The binder, an antibody Fv, covers a surface of helices and loops on a PBP domain-containing protein from Colwelliaceae. Arginines and lysines are common on this surface, interspersed with exposed hydrophobic side chains.

Target sequence: MVNPSVEHTKLSKLELRRIFSKRITRWPDGQPIVVFVLASNNPIHQRFSKEILKIFPYQLDRIWNKMIFSGVGSAPIVVKDLETLLAEVKNTPGAIGYGENIAEQGGLHVIEIIN

Starting design: VH: EVQLVESGGGLVQPGGSLRLSCAASGFIFSDYGMNWVRQAPGKGLEWVGEIKNEAEDYTTHYAESVKGRFTISRDDSKNSLYLQMNSLKTEDTAVYYCARSDDPMFDPDDSPGNMGPWGQGTTVTVSS VL: DIVMTQTPLSLSVTPGQPASISCKSSQSLRDGLLFNLLNWVLQKPGQSPQRLIYEASKRDSGVPDRFSGSGSGTDFTLKISRVEAEDVGVYYCMQTTDLYTFGQGTKLEIK

Predicted complex (target, then binder):
């Protein structure tokens, strides 16, 4: 899912992996990407990490911790629950996040994953 | 520092079997996908197949020319990649290389699907 | 299946002169909006293949700046601004969007 200010409607698996690992930090128009995630022990996060990103949560934590330690960029913004994640994406220009059982609605765009 | 060393090549008759190994060092082997690529004498490079890491369920893919006859496996505890070759044909005569797949998740300088480093190769000759 | 076609298949160049190699794919190699998943690989005589260019235009580590890649979609070019004796070998393009496919190779020789 992305904020409506993001004009993309399709992302590849490779693009998603680079976005959530913070290897890409800007949309093609130059707008900063703002990544929102749930805590690593949250089941929704674990399913997203394993099924969509194809990476174990502990590997993703290792990547983010390495970024924090090196001082290069910042880890994604962790929020307490899915409701908060959806609200933050809706209200934050350039934002991306995830969820389950979400229909597209005003203020959010559901991204098609292309392979 | 990253090293890949292939072994197990040799001479085999058509219809025979052979198992190649690739020993890896200098990186976290279990994080990366791995490939086999071959080169017949005087010919170009041909991709043979791949095996993904555990997070991608060790999924394998093969070129049509070897599908059903070759099986790729790995043992992450031994940092080893394997190629089991069955029902060998004279067309399978080649130098066989192993190569690591890049993953930008683990290294920001990596590119999806780029290969390297490559091993030195091991020679398989299928001849009656 | 994606077909990769290289031209020329053989190239003989006087040292110090430029060289240009074309690679065409049967399908677009764009991955989303961000990437062209086309790599160039060099195999020097008697050696294993080595990385040269990735994502169509990015030089791999240690690759001299006389090598440059360009192109997008289905049409790609590798250029060497001034060929040196050490540049001899076979150059392969490789697509990585749907499994892996190498071009036929272009053999570069010195006149």
């Amino acid at each position: 899912m992305v904020n409506p200010s993001v004009e993309h409607t399709k992302l590849s698996k490779l693009e998603l992996r680079r976005i959530f690992s913070k290897r890409i930090t800007r949309w093609p128009d130059g707008q900063p990407i703002v990544v929102f995630v749930l805590a690593s022990n949250n089941p929704i996060h674990q399913r997203f990490s394993k099924e969509i990103l194809k990476i174990f949560p502990y590997q993703l934590d290792r990547i983010w911790n390495k970024m924090i330690f090196s001082g290069v960029g910042s880890a994604p913004i962790v929020v307490k629950d899915l409701e908060t994640l959806l609200a933050e994406v809706k209200n934050t220009p350039g934002a991306i996040g995830y969820g389950e059982n979400i229909a597209e609605q005003g203020g959010l765009h559901v991204i098609e994953i292309i392979n | 520092e990253v090293q890949l060393v292939e072994s197990g090549g040799g001479l085999v008759q058509p219809g025979g079997s052979l198992r190649l190994s690739c020993a890896a060092s200098g990186f976290i082997f279990s994080d990366y996908g791995m490939n086999w690529v071959r080169q017949a004498p005087g010919k170009g490079l041909e991709w043979v197949g791949e095996i993904k890491n555990e997070a991608e369920d060790y999924t394998t893919h093969y070129a049509e020319s070897v599908k059903g006859r070759f099986t790729i496996s790995r043992d992450d505890s031994k940092n080893s990649l394997y190629l089991q070759m069955n029902s060998l044909k004279t067309e399978d005569t080649a130098v066989y290389y192993c190569a690591r797949s890049d993953d930008p998740m683990f290294d920001p300088d990596d590119s999806p699907g780029n290969m390297g480093p490559w091993g030195q190769g091991t020679t398989v000759t299928v001849s009656s | 299946d994606i077909v990769m076609t290289q031209t020329p298949l053989s190239l003989s160049v006087t040292p110090g002169q430029p060289a240009s190699i074309s690679c065409k794919s049967s399908q677009s190699l764009r991955d989303g909006l961000l990437f062209n998943l086309l790599n160039w690989v060099l195999q020097k005589p008697g050696q294993s293949p080595q990385r040269l260019i990735y994502e169509a235009s990015k030089r791999d580590s240690g690759v001299p700046d006389r090598f440059s890649g360009s192109g997008s979609g289905t049409d790609f070019t590798l250029k060497i601004s001034r060929v040196e004796a050490e540049d001899v070998g076979v150059y392969y393009c490789m697509q990585t969007t749907d499994l892996y496919t190498f071009g036929q190779g272009t053999k570069l020789e010195i006149k």

Residues are numbered sequentially along each chain, not by an antibody convention. All structures are predicted, and every verdict on binding is computed from them rather than measured. Each design is compared with the incumbent, the best-ranked variant so far, on which its edits are made.

## Design 1: light-chain D31E

In CDR-L1, light-chain D31 hydrogen bonds to target S12 and rests against L14. The predicted binding call for D31E is no appreciable change, and the incumbent stays. The longer glutamate only grazes target S12 and E15, which suggests that the aspartate's exact contacts matter little here.

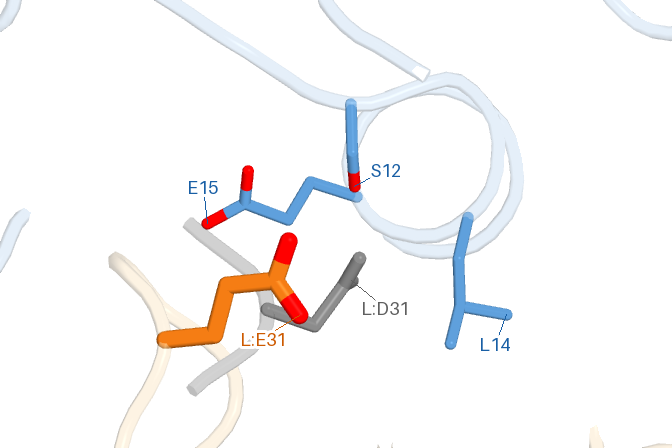
Light-chain D31E, with the old side chain in gray, the new one in orange, and target S12, L14 and E15 in blue. Here and below, any dashes link polar atoms that lie close in one sampled model; the text follows the consensus of the predictions, so the two can differ.

## Design 2: light-chain L33W

Light-chain L33 lies against target H8 and hydrogen bonds to E15 through the backbone. Following L33W, the binder is expected to bind more tightly, and this design becomes the incumbent. Tryptophan keeps both contacts, adds a hydrogen bond to target E15, and spreads across E15, I24, W27 and P28. Its broad ring, which carries a hydrogen-bond donor, probably suits a partly polar patch too wide for leucine.

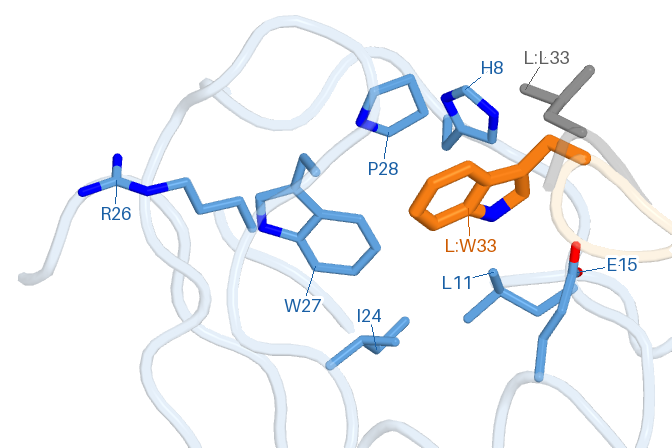
Light-chain L33W among target H8, E15, I24, W27 and P28.

## Design 3: heavy-chain D31E

Heavy-chain D31, in CDR-H1, forms a hydrogen bond with target Q59 and a salt bridge with R62. D31E appears inconsequential for predicted binding and is not retained. Glutamate preserves the salt bridge but loses the bond to Q59, which therefore seems dispensable.

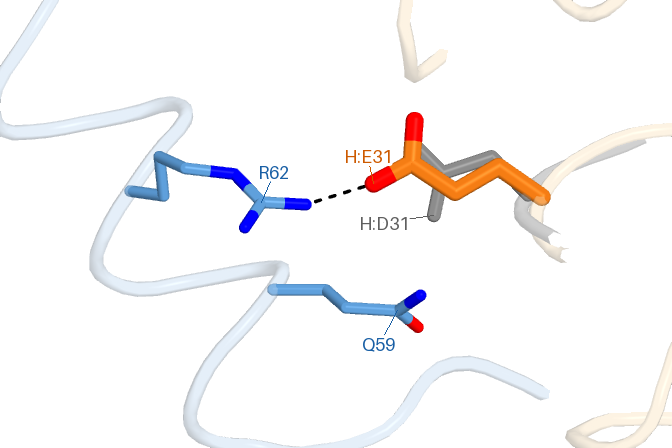
Heavy-chain D31E beside target Q59 and R62.

## Design 4: light-chain L34D

Light-chain L34 contacts target E15 and I24, with a backbone hydrogen bond to E15. With L34D applied, modelled binding is reduced, so leucine stays. Aspartate finds no stable partner, and neighbouring light-chain residues lose hydrogen bonds to target S12, E15 and N115. A carboxylate near E15 plausibly unsettles the loop, at a cost that new salt bridges elsewhere do not repay.

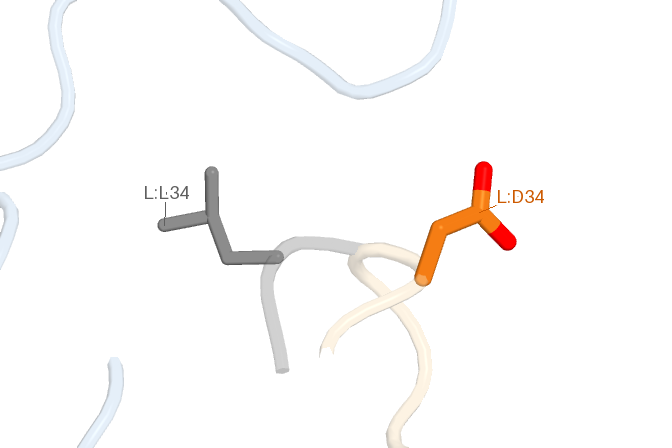
Light-chain L34D, with the old binder superimposed on the new pose.

## Design 5: light-chain G32K

Light-chain G32 makes only glancing contact with target S12 and E15. The computed binding call for G32K is a large loss, and the edit is dropped. The variant cannot be placed reliably on the target, so no contacts explain the result. The loop may need glycine's small size or backbone freedom.

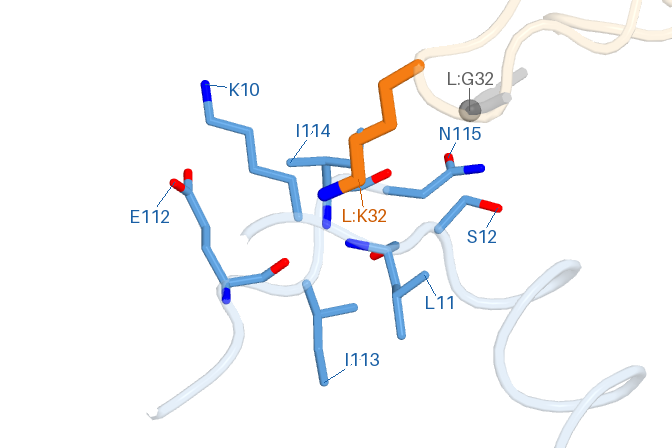
Light-chain G32K overlaid on the earlier pose, near target K10, L11, S12, I114 and N115.

## Design 6: heavy-chain D31Y

Heavy-chain D31Y replaces the aspartate that engages target Q59 and R62. The binder is predicted to bind about as tightly as the incumbent, which stands. Tyrosine hydrogen bonds to R62, implying that a neutral polar partner can substitute for the salt bridge.

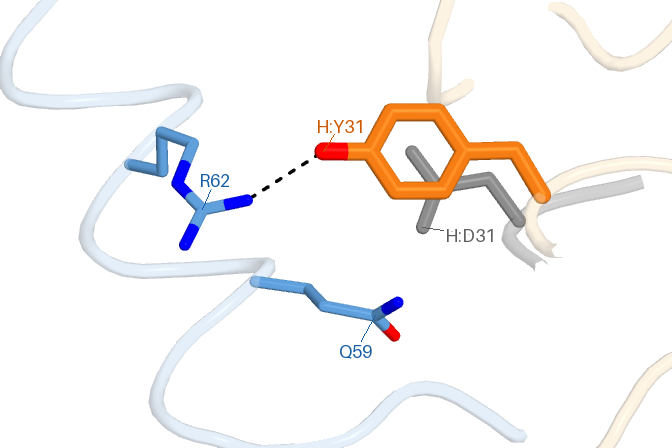
Heavy-chain D31Y with target Q59 and R62.

## Design 7: heavy-chain M105V and D109P

In CDR-H3, heavy-chain M105 sits among target R17, S21, I55 and I63, with a backbone hydrogen bond to R23, while heavy-chain D109 has no lasting contact. Together, M105V and D109P appear beneficial to predicted binding, and both pass into the new incumbent.

Valine still meets target R17, S21 and I63, proline brushes R23, and the backbone bond to R23 now comes from heavy-chain D107. Both new residues restrict backbone motion and may steady the loop, but neither is tested alone, so the credit cannot be divided.

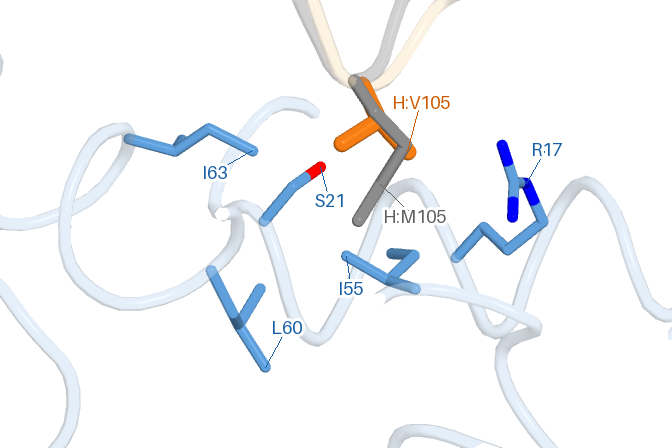
Heavy-chain M105V among target R17, S21, I55, L60 and I63.

## Design 8: light-chain D31E

Light-chain D31 still bonds to target S12 and touches L14. With D31E applied in this newer background, binding is predicted to be roughly maintained, and aspartate remains. This time glutamate keeps both contacts, so the position seems to accept either length of acidic side chain.

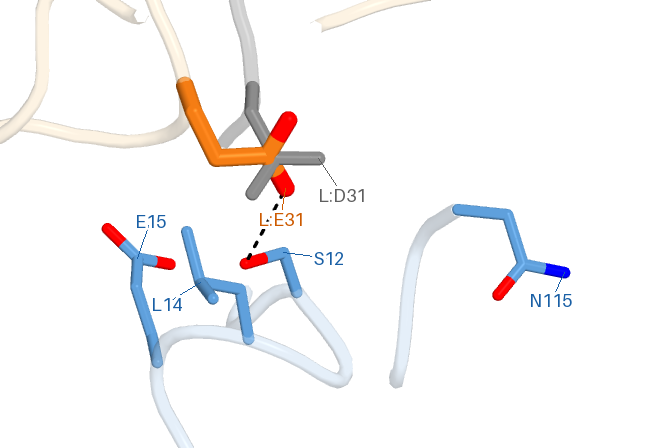
Light-chain D31E near target S12, L14, E15 and N115.

## Design 9: light-chain F35Y

Light-chain F35 nestles against target L14, E15, R18 and I24. The modelled binding call for F35Y is essentially no change, leaving the incumbent in place. Tyrosine holds on to R18 and I24; the shared aromatic ring probably suffices, with no evident benefit from the hydroxyl.

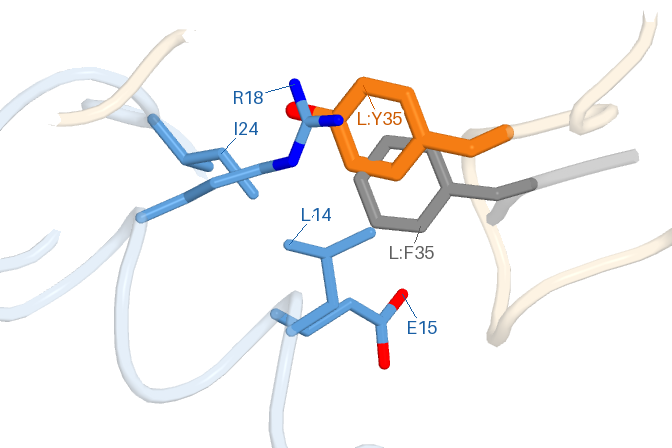
Light-chain F35Y with target L14, E15, R18 and I24.

## Design 10: heavy-chain E54Y

Heavy-chain E54, in CDR-H2, leans on target F56. Following E54Y, the binder is expected to bind far less tightly, and glutamate is kept. No trustworthy pose emerges, leaving the cause uncertain. Although aromatic rings often pair well, there may be no room for one here, or the lost charge may matter on this basic surface.

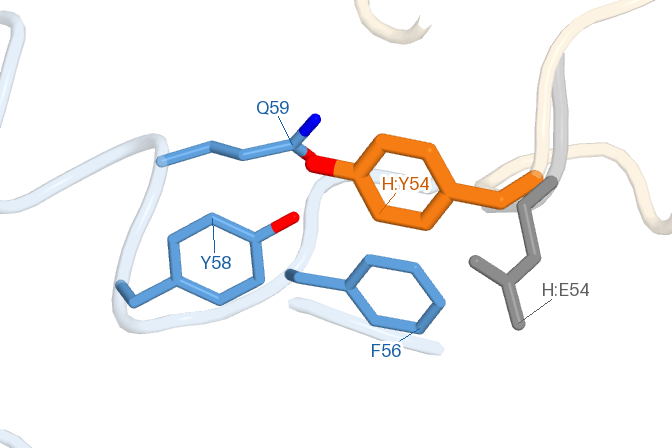
Heavy-chain E54Y overlaid on the earlier pose, beside target F56, Y58 and Q59.

## Design 11: heavy-chain P104H

Heavy-chain P104 touches target R18 and makes a backbone hydrogen bond to R23. P104H appears beneficial to computed binding and is carried forward in the incumbent. Histidine stays against R18 but lacks the bond to R23, so the contacts do not explain the gain. Its flat ring may fit the arginine better, or removing proline may relax the loop.

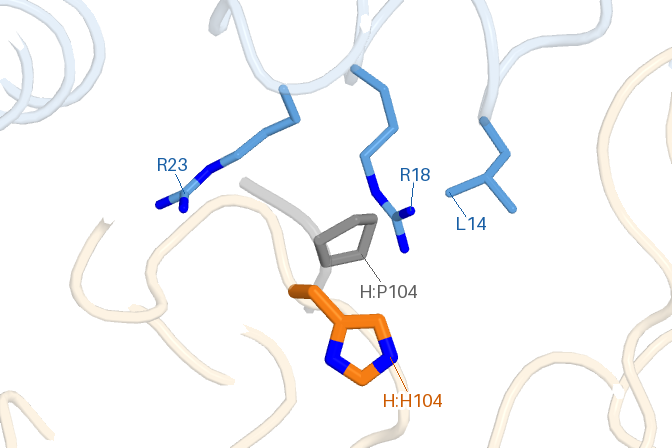
Heavy-chain P104H near target L14, R18 and R23.

## Design 12: heavy-chain D110E

Heavy-chain D110 only skims target V72. With D110E applied, predicted binding is maintained, and the incumbent is unchanged. Glutamate reaches target S70 as well as V72, but both only lightly, consistent with a peripheral position.

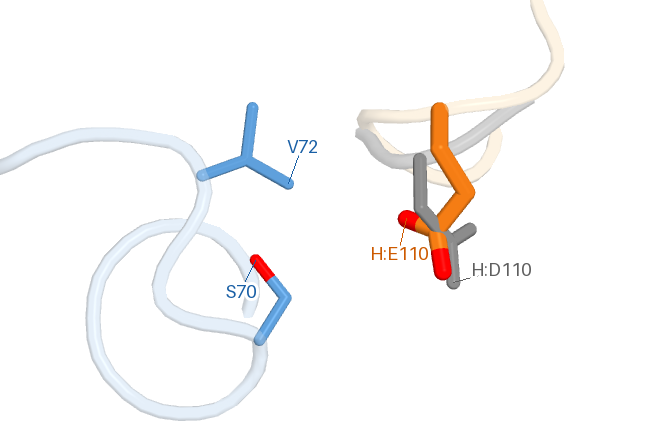
Heavy-chain D110E beside target S70 and V72.

## Design 13: heavy-chain D103L

Heavy-chain D103 forms a salt bridge with target R17. The predicted binding call for D103L is a large loss, so aspartate stays. Leucine scarcely meets R17, and heavy-chain P109 loses contact with target M67. The likely cause is the missing charge pair, which a hydrocarbon side chain cannot replace.

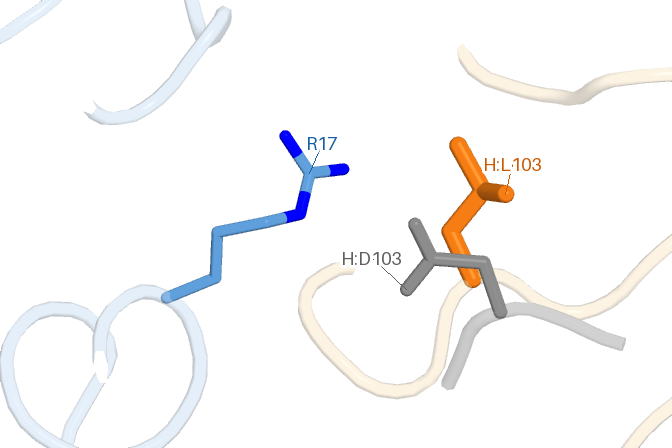
Heavy-chain D103L with target R17.

## Design 14: heavy-chain P109W

In the incumbent, heavy-chain P109 now fits against target K66, M67 and V72. Following P109W, the binder is predicted to bind less tightly, and proline is retained. Tryptophan contacts target S70 and V72 but gives up K66 and M67. This site seems to prefer a compact, rigid residue to a bulky one.

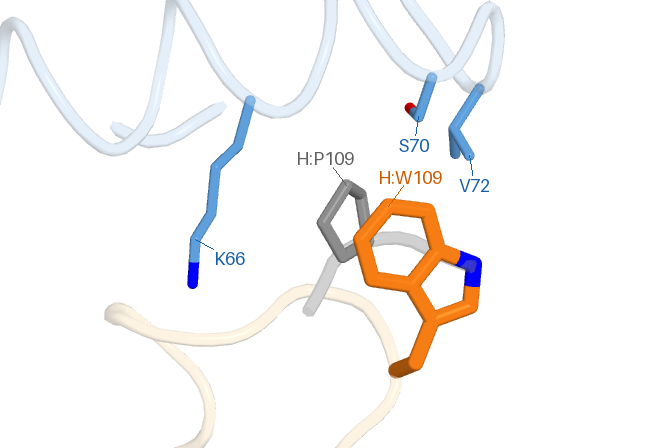
Heavy-chain P109W near target K66, S70 and V72, with the old binder superimposed on the new pose.

## Design 15: heavy-chain D31K and D107Y

Heavy-chain D31 pairs with target Q59 and R62, and heavy-chain D107 has a backbone hydrogen bond to R23. Jointly, D31K and D107Y appear strongly detrimental to modelled binding, and neither is kept. The prediction yields no dependable pose. Removing two acids and introducing a lysine near target R62 plausibly disfavors this basic surface, although the share of each edit is unknown.

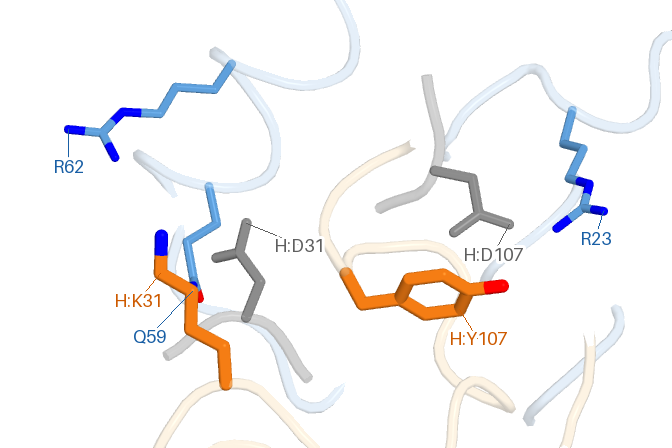
Heavy-chain D31K and D107Y with target R23, Q59 and R62.

## Design 16: heavy-chain D31R and light-chain W33M

Heavy-chain D31 engages target Q59 and R62, while light-chain W33 hydrogen bonds to target H8 and E15 and covers I24 and P28. With D31R and W33M applied, binding is predicted to be greatly reduced, and the incumbent stands.

Arginine makes no persistent contact, and heavy-chain I28 and P109 lose packing as well. Methionine touches target H8, L11, W27 and P28 but keeps only the backbone hydrogen bond to E15. Repulsion from target R62 and loss of the indole could both contribute, and this design cannot separate them.

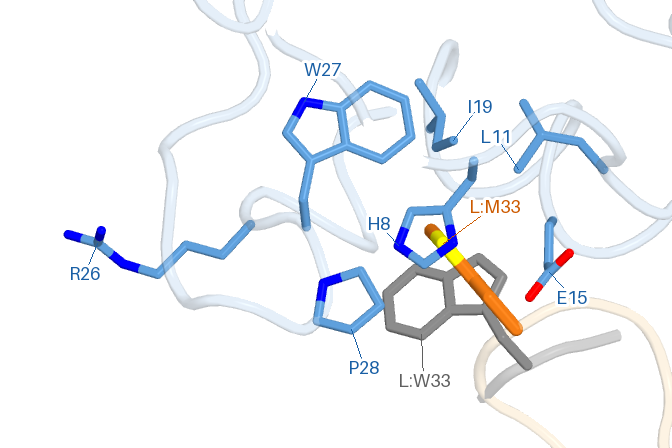
Light-chain W33M among target H8, L11, E15, W27 and P28.

## What the predictions favor

The best design overall is design 11, which carries light-chain L33W and heavy-chain P104H, M105V and D109P. Its interface is modelled with confidence, and its predicted binding is far better than that of the starting design.

Final design: VH: EVQLVESGGGLVQPGGSLRLSCAASGFIFSDYGMNWVRQAPGKGLEWVGEIKNEAEDYTTHYAESVKGRFTISRDDSKNSLYLQMNSLKTEDTAVYYCARSDDHVFDPPDSPGNMGPWGQGTTVTVSS VL: DIVMTQTPLSLSVTPGQPASISCKSSQSLRDGWLFNLLNWVLQKPGQSPQRLIYEASKRDSGVPDRFSGSGSGTDFTLKISRVEAEDVGVYYCMQTTDLYTFGQGTKLEIK

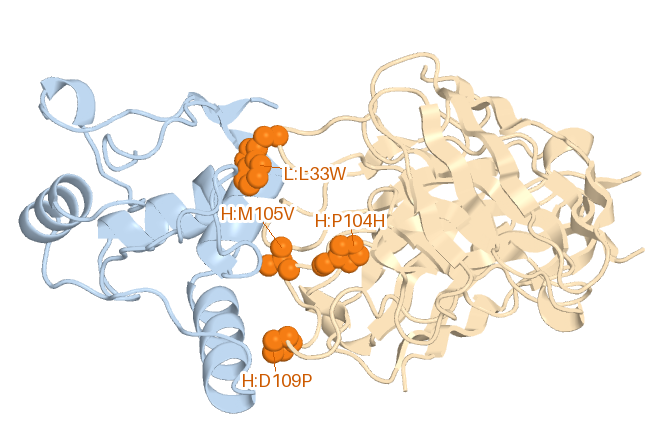
The final complex, with the target in pale blue, the binder in pale orange, and side chains that differ from the start as orange spheres.

Around target E15 and I24, the predictions favor a largely hydrophobic CDR-L1: tryptophan at light-chain 33, leucine rather than aspartate at 34, and phenylalanine or tyrosine at 35. Glycine is strongly preferred to lysine at light-chain 32, whereas either acid serves at 31.

In CDR-H3, they favor aspartate at heavy-chain 103 opposite target R17, histidine at 104 against target R18, and the compact combination of heavy-chain V105 and P109, with the proline against target K66, M67 and V72. Heavy-chain 31 accepts an acid or tyrosine facing target R62. Heavy-chain D57 and light-chain E55 add salt bridges to target K54 and R18, respectively, though neither is varied.

The predictions argue against making heavy-chain 103 hydrophobic and against bulky aromatics at heavy-chain 54 and 109. A positive charge at heavy-chain 31 is also best avoided, although that evidence comes only from paired edits.